The target is an HTH arsR-type domain-containing protein from Pseudomonadota. Its binding site is a largely hydrophobic surface formed by helices from two separate stretches of the chain, with polar side chains at the rim and a loop at one end.

Target sequence: MNDDTLNPDAGGSAQRVFNALSSLHRRKILAYLSASSLTAGEIAERFNMSKPSVSQHLTVLENAGLIAKEKRGQFVHYTIVTNNLINTLNGFAQEVCPVSRPLKRESEAKAKSK

The binder is a 68-residue minibinder that lays two helices across this site.

Starting binder: GIAETERMIRAVRRLITLLGRLIDALDGPTPDVRALERILARLQRILAANEVTLRELREEAREAAGNN

Structure prediction before any mutation:
């Protein structure tokens, strides 16, 4: 609750990334996908989880823009979309960058101490 | 002001933690991992800058309160 209200200016995509990365399972899914694309069945095998449970995690990751679907033959493969993650994080970093106020005050304080 | 800077510090700290855990899990010096590491370093610098800003804002508020 408070975490959602404490992420100023990061309403849509950055908040979804925060939520997606907060789960150990989802971070491990991303790590597996960084090595190769996988089907939901292959992911489920690695976690000893049902496909519906894995599908819920994949939906969160997809909504955050961190993975994409790719149909290869009869099966849907999931791949990590690292560029979307990088772009979202850079946008957030720009939004939370402080104003140049500290440098101006440092200069003024230095002048006064002379 | 102070409350806004405190919110930004909390958000940046949380992201640094989550991103660090992801980078550790990815394990490898790929171009994508290096890009994420550069962002992590940028966020760490932003955190330090926000902490300086917060200290200065708190000092300014103390000086204003004691101006009488």
């Amino acid at each position: 609750m408070n975490d959602d209200t404490l992420n100023p200016d990061a309403g849509g995509s950055a908040q979804r990334v925060f939520n997606a990365l907060s789960s150990l399972h989802r971070r491990k899914i991303l790590a597996y996908l960084s090595a190769s694309s996988l089907t939901a069945g292959e992911i489920a095998e690695r976690f000893n989880m049902s496909k519906p449970s894995v599908s819920q995690h994949l939906t969160v990751l997809e909504n955050a823009g961190l993975i994409a679907k790719e149909k290869r033959g009869q099966f849907v493969h999931y791949t990590i979309v690292t560029n979307n993650l990088i772009n979202t994080l850079n946008g957030f970093a720009q939004e939370v960058c402080p104003v140049s106020r500290p440098l101006k005050r440092e200069s003024e304080a230095k002048a006064k101490s002379k | 002001g102070i409350a806004e800077t405190e919110r930004m510090i909390r958000a940046v700290r949380r992201l640094i933690t989550l991103l660090g855990r992801l980078i550790d899990a990815l394990d490898g010096p790929t171009p994508d991992v290096r890009a994420l590491e550069r962002i992590l370093a940028r966020l760490q610098r932003i955190l330090a800058a926000n902490e300086v800003t917060l200290r200065e804002l708190r000092e300014e508020a103390r000086e204003a309160a004691g101006n009488n």

Every structure and every effect on binding described here is computed rather than measured, reflecting how a prediction model judges the interface. Each round mutates the template, meaning the best binder so far.

## Round 1: L18V

Q: Would L18V disrupt binding to the target?

A: No, predicted binding looks undisturbed. In the binder's first helix, Leu18 rests against target Phe18, Leu21 and Ser22. The shorter valine keeps the hydrophobic partners and lets go of the serine, which suggests that leucine's full reach is unnecessary. The template stays as it is.

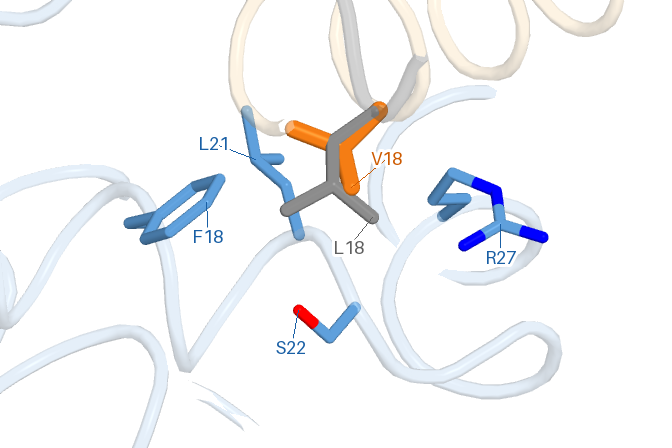
L18V beside target Phe18, Leu21 and Ser22, with the old side chain in gray, the new one in orange and target residues in blue. Only one of the repeated predictions is pictured each time, with dashes for its possible hydrogen bonds; only those that persist from model to model count as bonds in the text.

## Round 2: L15M

Q: Is L15M likely to make the binder stickier toward the target?

A: Yes, it is predicted to be stickier, and this variant becomes the template. Like the leucine it replaces, binder Met15 nestles among target Phe18, Leu89 and Phe92. Nearby, binder Ala11 now meets target Phe92, and binder Arg14 meets target Phe18. Flexible, unbranched methionine may fit between the aromatic rings in a way that lets the first helix settle.

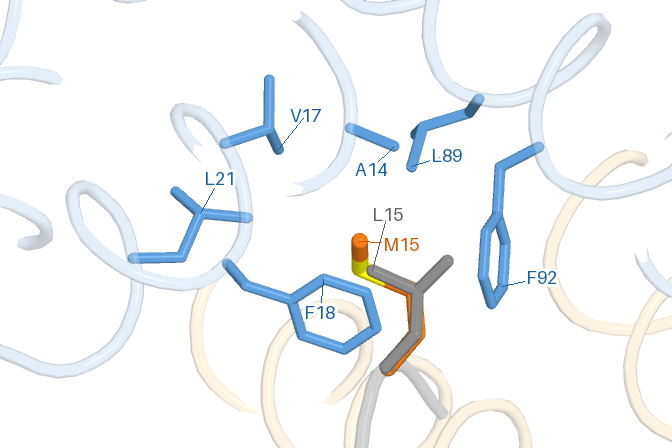
L15M among target Phe18, Leu21, Leu89 and Phe92.

## Round 3: V12T

Q: Could V12T weaken the interaction with the target?

A: Unlikely; the modelled interaction stays similar, and the template keeps valine. Binder Val12 leans on target Phe92 and Val96, whereas the similarly sized but more polar threonine only grazes them. Binder Ala35 also slips away from target Ile86. The interface seems able to absorb this loosening.

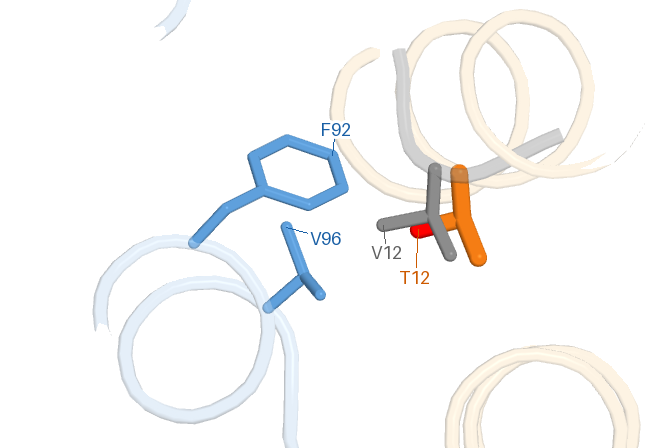
V12T next to target Phe92 and Val96.

## Round 4: R14S/E56G

Q: Is the effect of R14S/E56G on affinity positive, negative, or null?

A: Null, by prediction, so neither mutation is kept. Serine at binder position 14 still touches target Phe18, suggesting that this contact does not need arginine's length or charge. Position 56, in the binder's second helix, has no lasting target contact here as either glutamate or glycine.

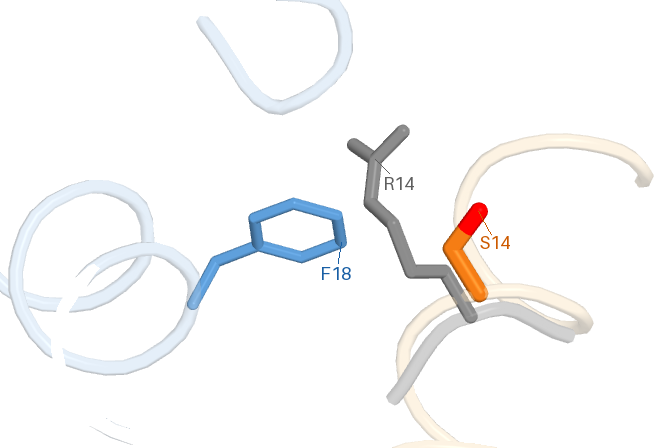
R14S beside target Phe18.

## Round 5: L36Y/A49I

Q: Which binds the target more tightly, the L36Y/A49I variant or the template?

A: The template is predicted to, and it is retained. Binder Leu36 contacts target Leu85, while tyrosine spreads onto target Thr82 and Ile86 as well. Farther along the second helix, isoleucine meets target Pro98 just as binder Ala49 does. Added bulk may crowd either spot, but the pair does not reveal which is responsible. Touching more of the target need not mean fitting it better.

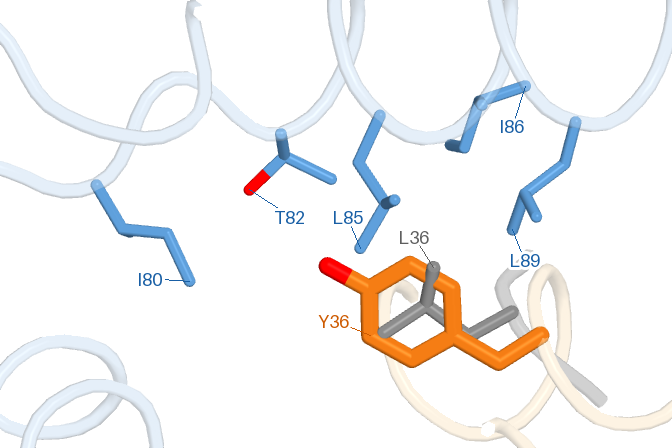
L36Y near target Thr82, Leu85 and Ile86.

## Round 6: L18F/A49D

Q: Does L18F/A49D undermine what the template already does well?

A: Yes, predicted binding is far worse, and the pair is dropped. Phenylalanine at binder position 18 still meets target Phe18, Leu21 and Ser22, and aspartate at 49 still meets target Pro98, so the contacts alone do not explain the fall. The rigid ring may be too large, or the carboxylate may lose water beside proline without gaining a polar partner.

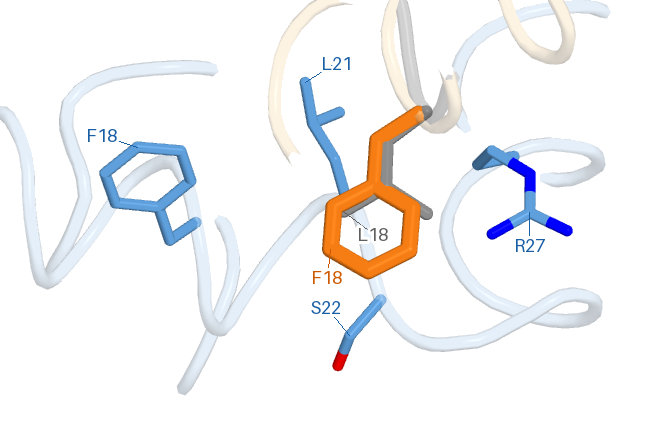
L18F with target Phe18, Leu21, Ser22 and Arg27.

## Round 7: L26A

Q: Would L26A disrupt binding to the target?

A: Yes, computed binding suffers, so leucine stays. Binder Leu26 sits in the loop between the helices and covers target Ala31, which alanine can scarcely reach. Such a small target side chain probably needs a longer hydrophobic partner to close the gap.

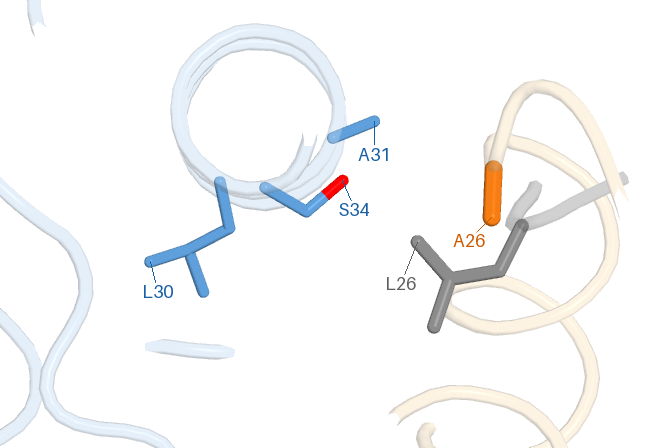
L26A facing target Leu30, Ala31 and Ser34.

## Round 8: R14V/L18M

Q: Is R14V/L18M likely to make the binder stickier?

A: No, it is expected to be less sticky, and the template is unchanged. Binder Val14 preserves arginine's contact with target Phe18, and binder Met18 preserves leucine's contacts with target Phe18, Leu21 and Ser22. With the same partners, the cause is unclear. Valine's weaker preference for helices or methionine's extra length could contribute.

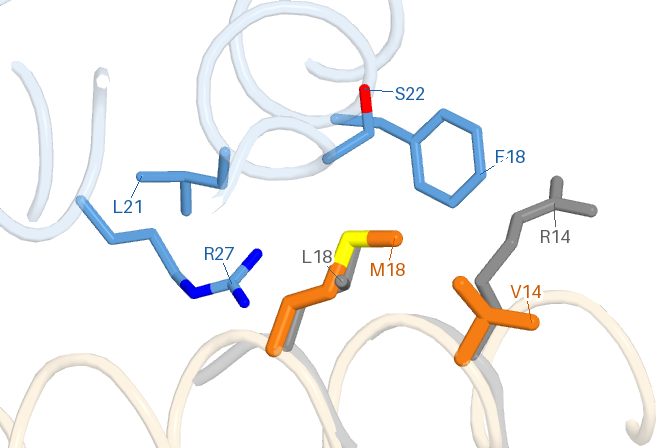
R14V/L18M around target Phe18, Leu21 and Ser22.

## Round 9: R42K/L43R

Q: Could R42K/L43R weaken the interaction?

A: Yes, the predicted interaction is much weaker, and both mutations are discarded. In the template's second helix, Arg42 hydrogen-bonds to target Asn90 and touches target Ala93, while binder Leu43 lies against target Phe92 and Ala93. The variant cannot be placed reliably on the target, so its contacts are unknown. Forcing a charge into the hydrophobic patch is a plausible cause, though lysine might also fail to reproduce the hydrogen bond.

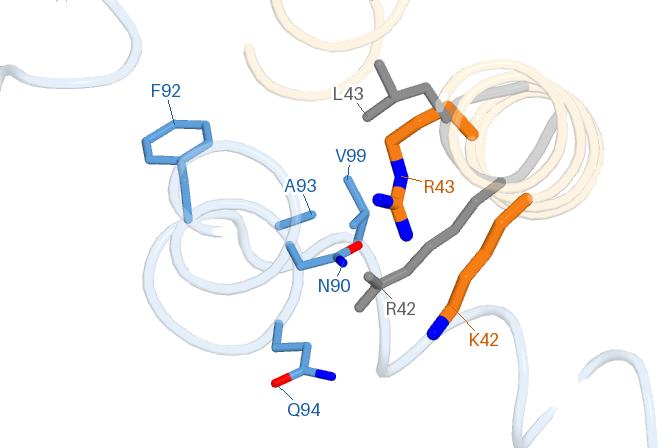
R42K/L43R with target Asn90, Phe92 and Ala93.

## Round 10: D32S

Q: Is the effect of D32S on affinity positive, negative, or null?

A: The computed effect is null, and aspartate remains. At the start of the second helix, binder Asp32 hydrogen-bonds to target Thr82. Serine stays in contact but loses the bond. A hydrogen bond at the rim may be worth little because water can take its place.

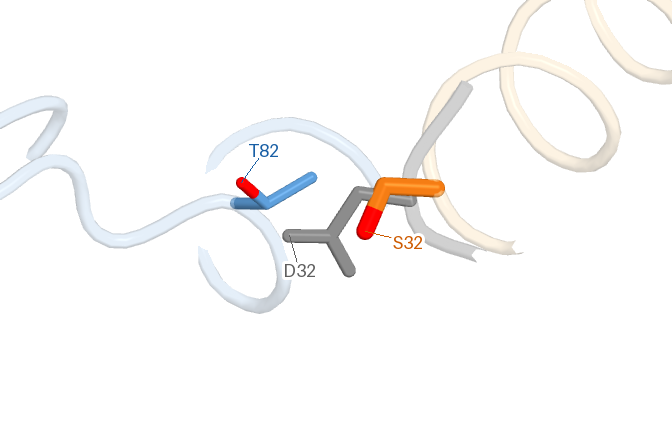
D32S beside target Thr82.

## Round 11: E60Y

Q: Compare the E60Y variant with the template: which binds more tightly?

A: Neither; they look equivalent in the prediction, so the template stands. Binder Glu60, late in the second helix, forms a salt bridge with target Arg101. Tyrosine gives this up and merely brushes target Lys110. Meanwhile, binder Asn50 gains a hydrogen bond to target Arg101, which may offset the loss.

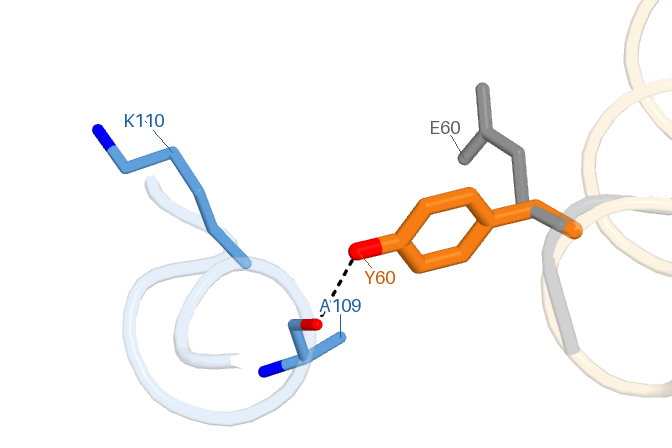
E60Y near target Ala109 and Lys110, with the old binder superimposed on the new pose.

## Round 12: A11Y

Q: Does A11Y undermine the template's hold on the target?

A: Yes, the modelled hold is weaker, and alanine is kept. Binder Ala11 sits against target Phe92. Tyrosine reaches target Phe18 too, but farther along the first helix, binder Leu22 loses touch with target Arg27. The large ring may nudge the helix out of a position that a methyl group allows.

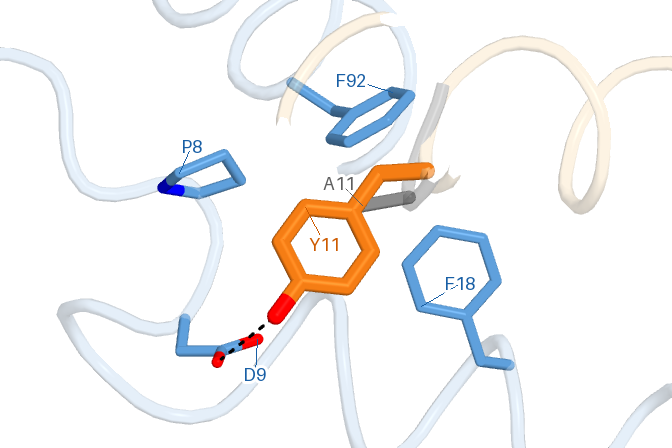
A11Y among target Pro8, Asp9, Phe18 and Phe92.

## Round 13: M8K/L18A

Q: Would M8K/L18A disrupt binding to the target?

A: No, it enhances predicted binding, and both mutations join Met15 in the template. Binder Lys8 keeps methionine's contact with target Val96 and adds a hydrogen bond to the backbone of target Cys97, as suits a long carbon chain with an amino tip.

Binder Ala18 withdraws from target Leu21 and Ser22 but still touches target Phe18, and binder Leu22 now reaches target Leu21. The gain could come from the new bond, from reduced crowding, or from both, since neither mutation is tested alone.

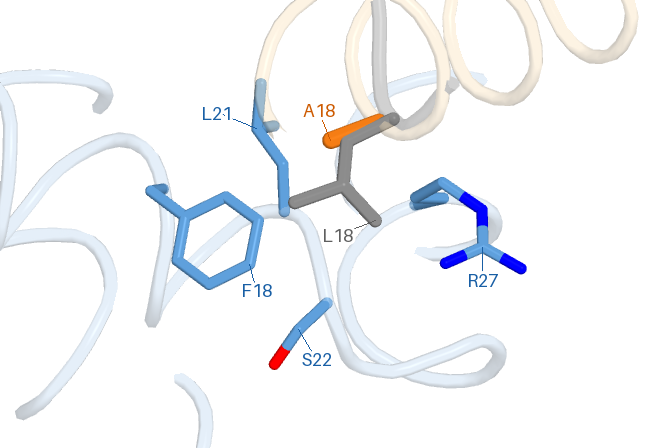
L18A opposite target Phe18, Leu21 and Ser22.

## Round 14: R21Y

Q: Is R21Y likely to make the binder stickier?

A: No, the prediction is a less sticky binder, so arginine stays. Binder Arg21, in the first helix, lies against target Arg27 despite their shared positive charge. Tyrosine removes that apparent repulsion and keeps the contact, while binder Met15 gains target Val17 and binder Ala18 gains target Leu21. These contacts do not account for the decline, a reminder that nearby like charges are not always worth removing.

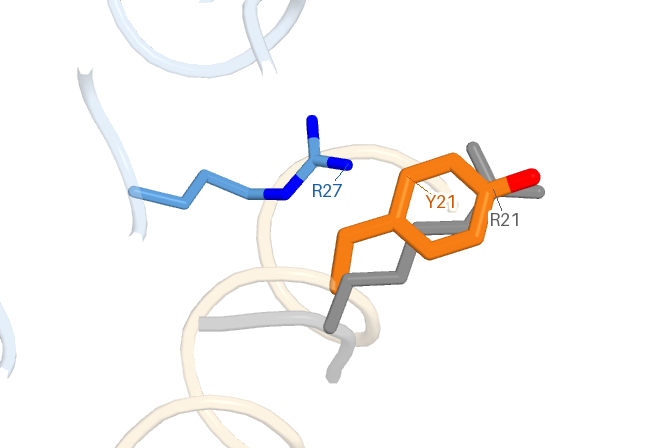
R21Y alongside target Arg27.

## Round 15: E56W

Q: Could E56W weaken the interaction?

A: Unlikely; it is predicted to stay similar, and the mutation is not adopted. In the current template, binder Glu56 forms a salt bridge with target Arg101. Tryptophan finds no stable partner, and binder Glu60 loses its bridge to the same arginine. These charge pairs appear to add little, perhaps because water screens them.

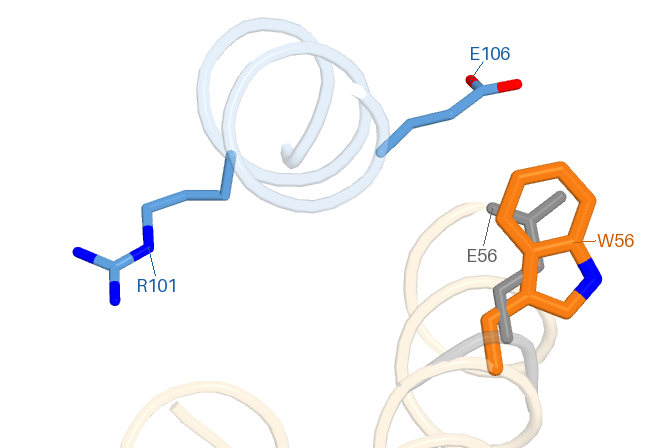
E56W near target Arg101 and Glu106.

## Round 16: E59W

Q: Is the effect of E59W on affinity positive, negative, or null?

A: Null, as modelled, leaving the template unchanged. Neither glutamate nor tryptophan at this position in the binder's second helix makes lasting contact with the target. A large hydrophobic ring presumably offers nothing without a surface to cover.

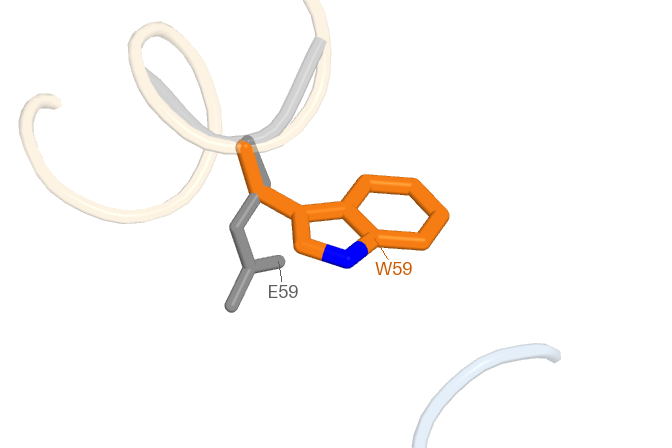
E59W with the old binder superimposed on the new pose and no target residue near enough to draw.

## Round 17: R14Q/I46V

Q: Which binds more tightly, the R14Q/I46V variant or the template?

A: Neither; their predicted binding is about equal, and the template carries on. Binder Gln14 touches target Phe18 as arginine does. Binder Ile46 spans target Ala93, Val96 and Cys97, of which the shorter valine keeps only Val96. Binder Lys8 also loses its hydrogen bond to the target backbone, while binder Ile39 gains contact with target Asn90. The changes may be minor or may offset one another.

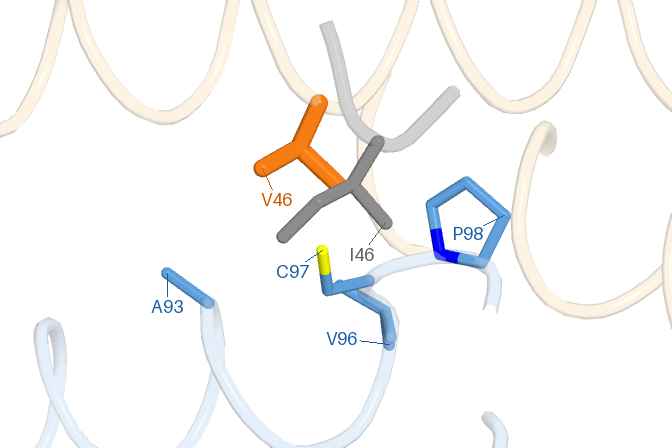
I46V near target Ala93, Val96, Cys97 and Pro98.

## Round 18: A35L/E56Q

Q: Does A35L/E56Q undermine what the template already does well?

A: No, it keeps pace in the prediction, though it does not replace the template. In the second helix, binder Ala35 only skims target Ile86, whereas leucine makes fuller contact. Binder Gln56, being neutral, loses the salt bridge to target Arg101. Since E56W also loses that bridge without evident cost, the added leucine contact probably brings little.

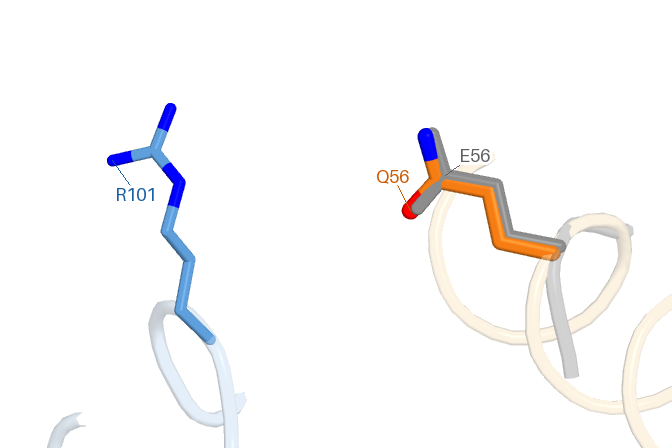
E56Q beside target Arg101.

## What the target asks of a binder

The best design overall is M8K/L15M/L18A, from round 13. It ranks far above the start in predicted binding, and its interface is modelled with confidence.

Final binder: GIAETERKIRAVRRMITALGRLIDALDGPTPDVRALERILARLQRILAANEVTLRELREEAREAAGNN

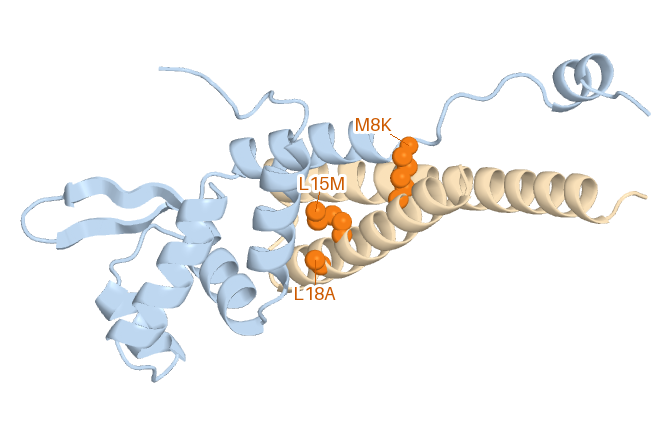
The final complex, with the target in pale blue, the binder in pale orange and the M8K/L15M/L18A side chains as orange spheres.

On the binder's first helix, the predictions favor a flexible methionine at 15 against target Phe18, Leu89 and Phe92, with a small alanine at 11. They also favor alanine at 18 combined with lysine at 8, which reaches the backbone of target Cys97. Binder Leu19 and Leu22 extend the hydrophobic face, although neither is varied. Arginine is preferred to tyrosine at binder position 21, and the binder's loop benefits from a leucine at 26 to reach target Ala31.

On the second helix, the favored design sets Leu36, Ile39, Leu43 and Ile46 along the target stretch from Leu85 to Cys97. Binder Arg42 bonds to target Asn90, and binder Ala49 sits against target Pro98. Binder positions 12, 32, 56, 59 and 60 tolerate the single substitutions tried, so polar links at the rim seem a low priority.

The predictions argue against a large ring at binder position 11 and against shortening Leu26. Less certainly, because the evidence comes from paired mutations, they discourage longer or bulkier side chains at 18, 36 and 49, and charges at 43 or 49, where the binder faces nonpolar parts of the target.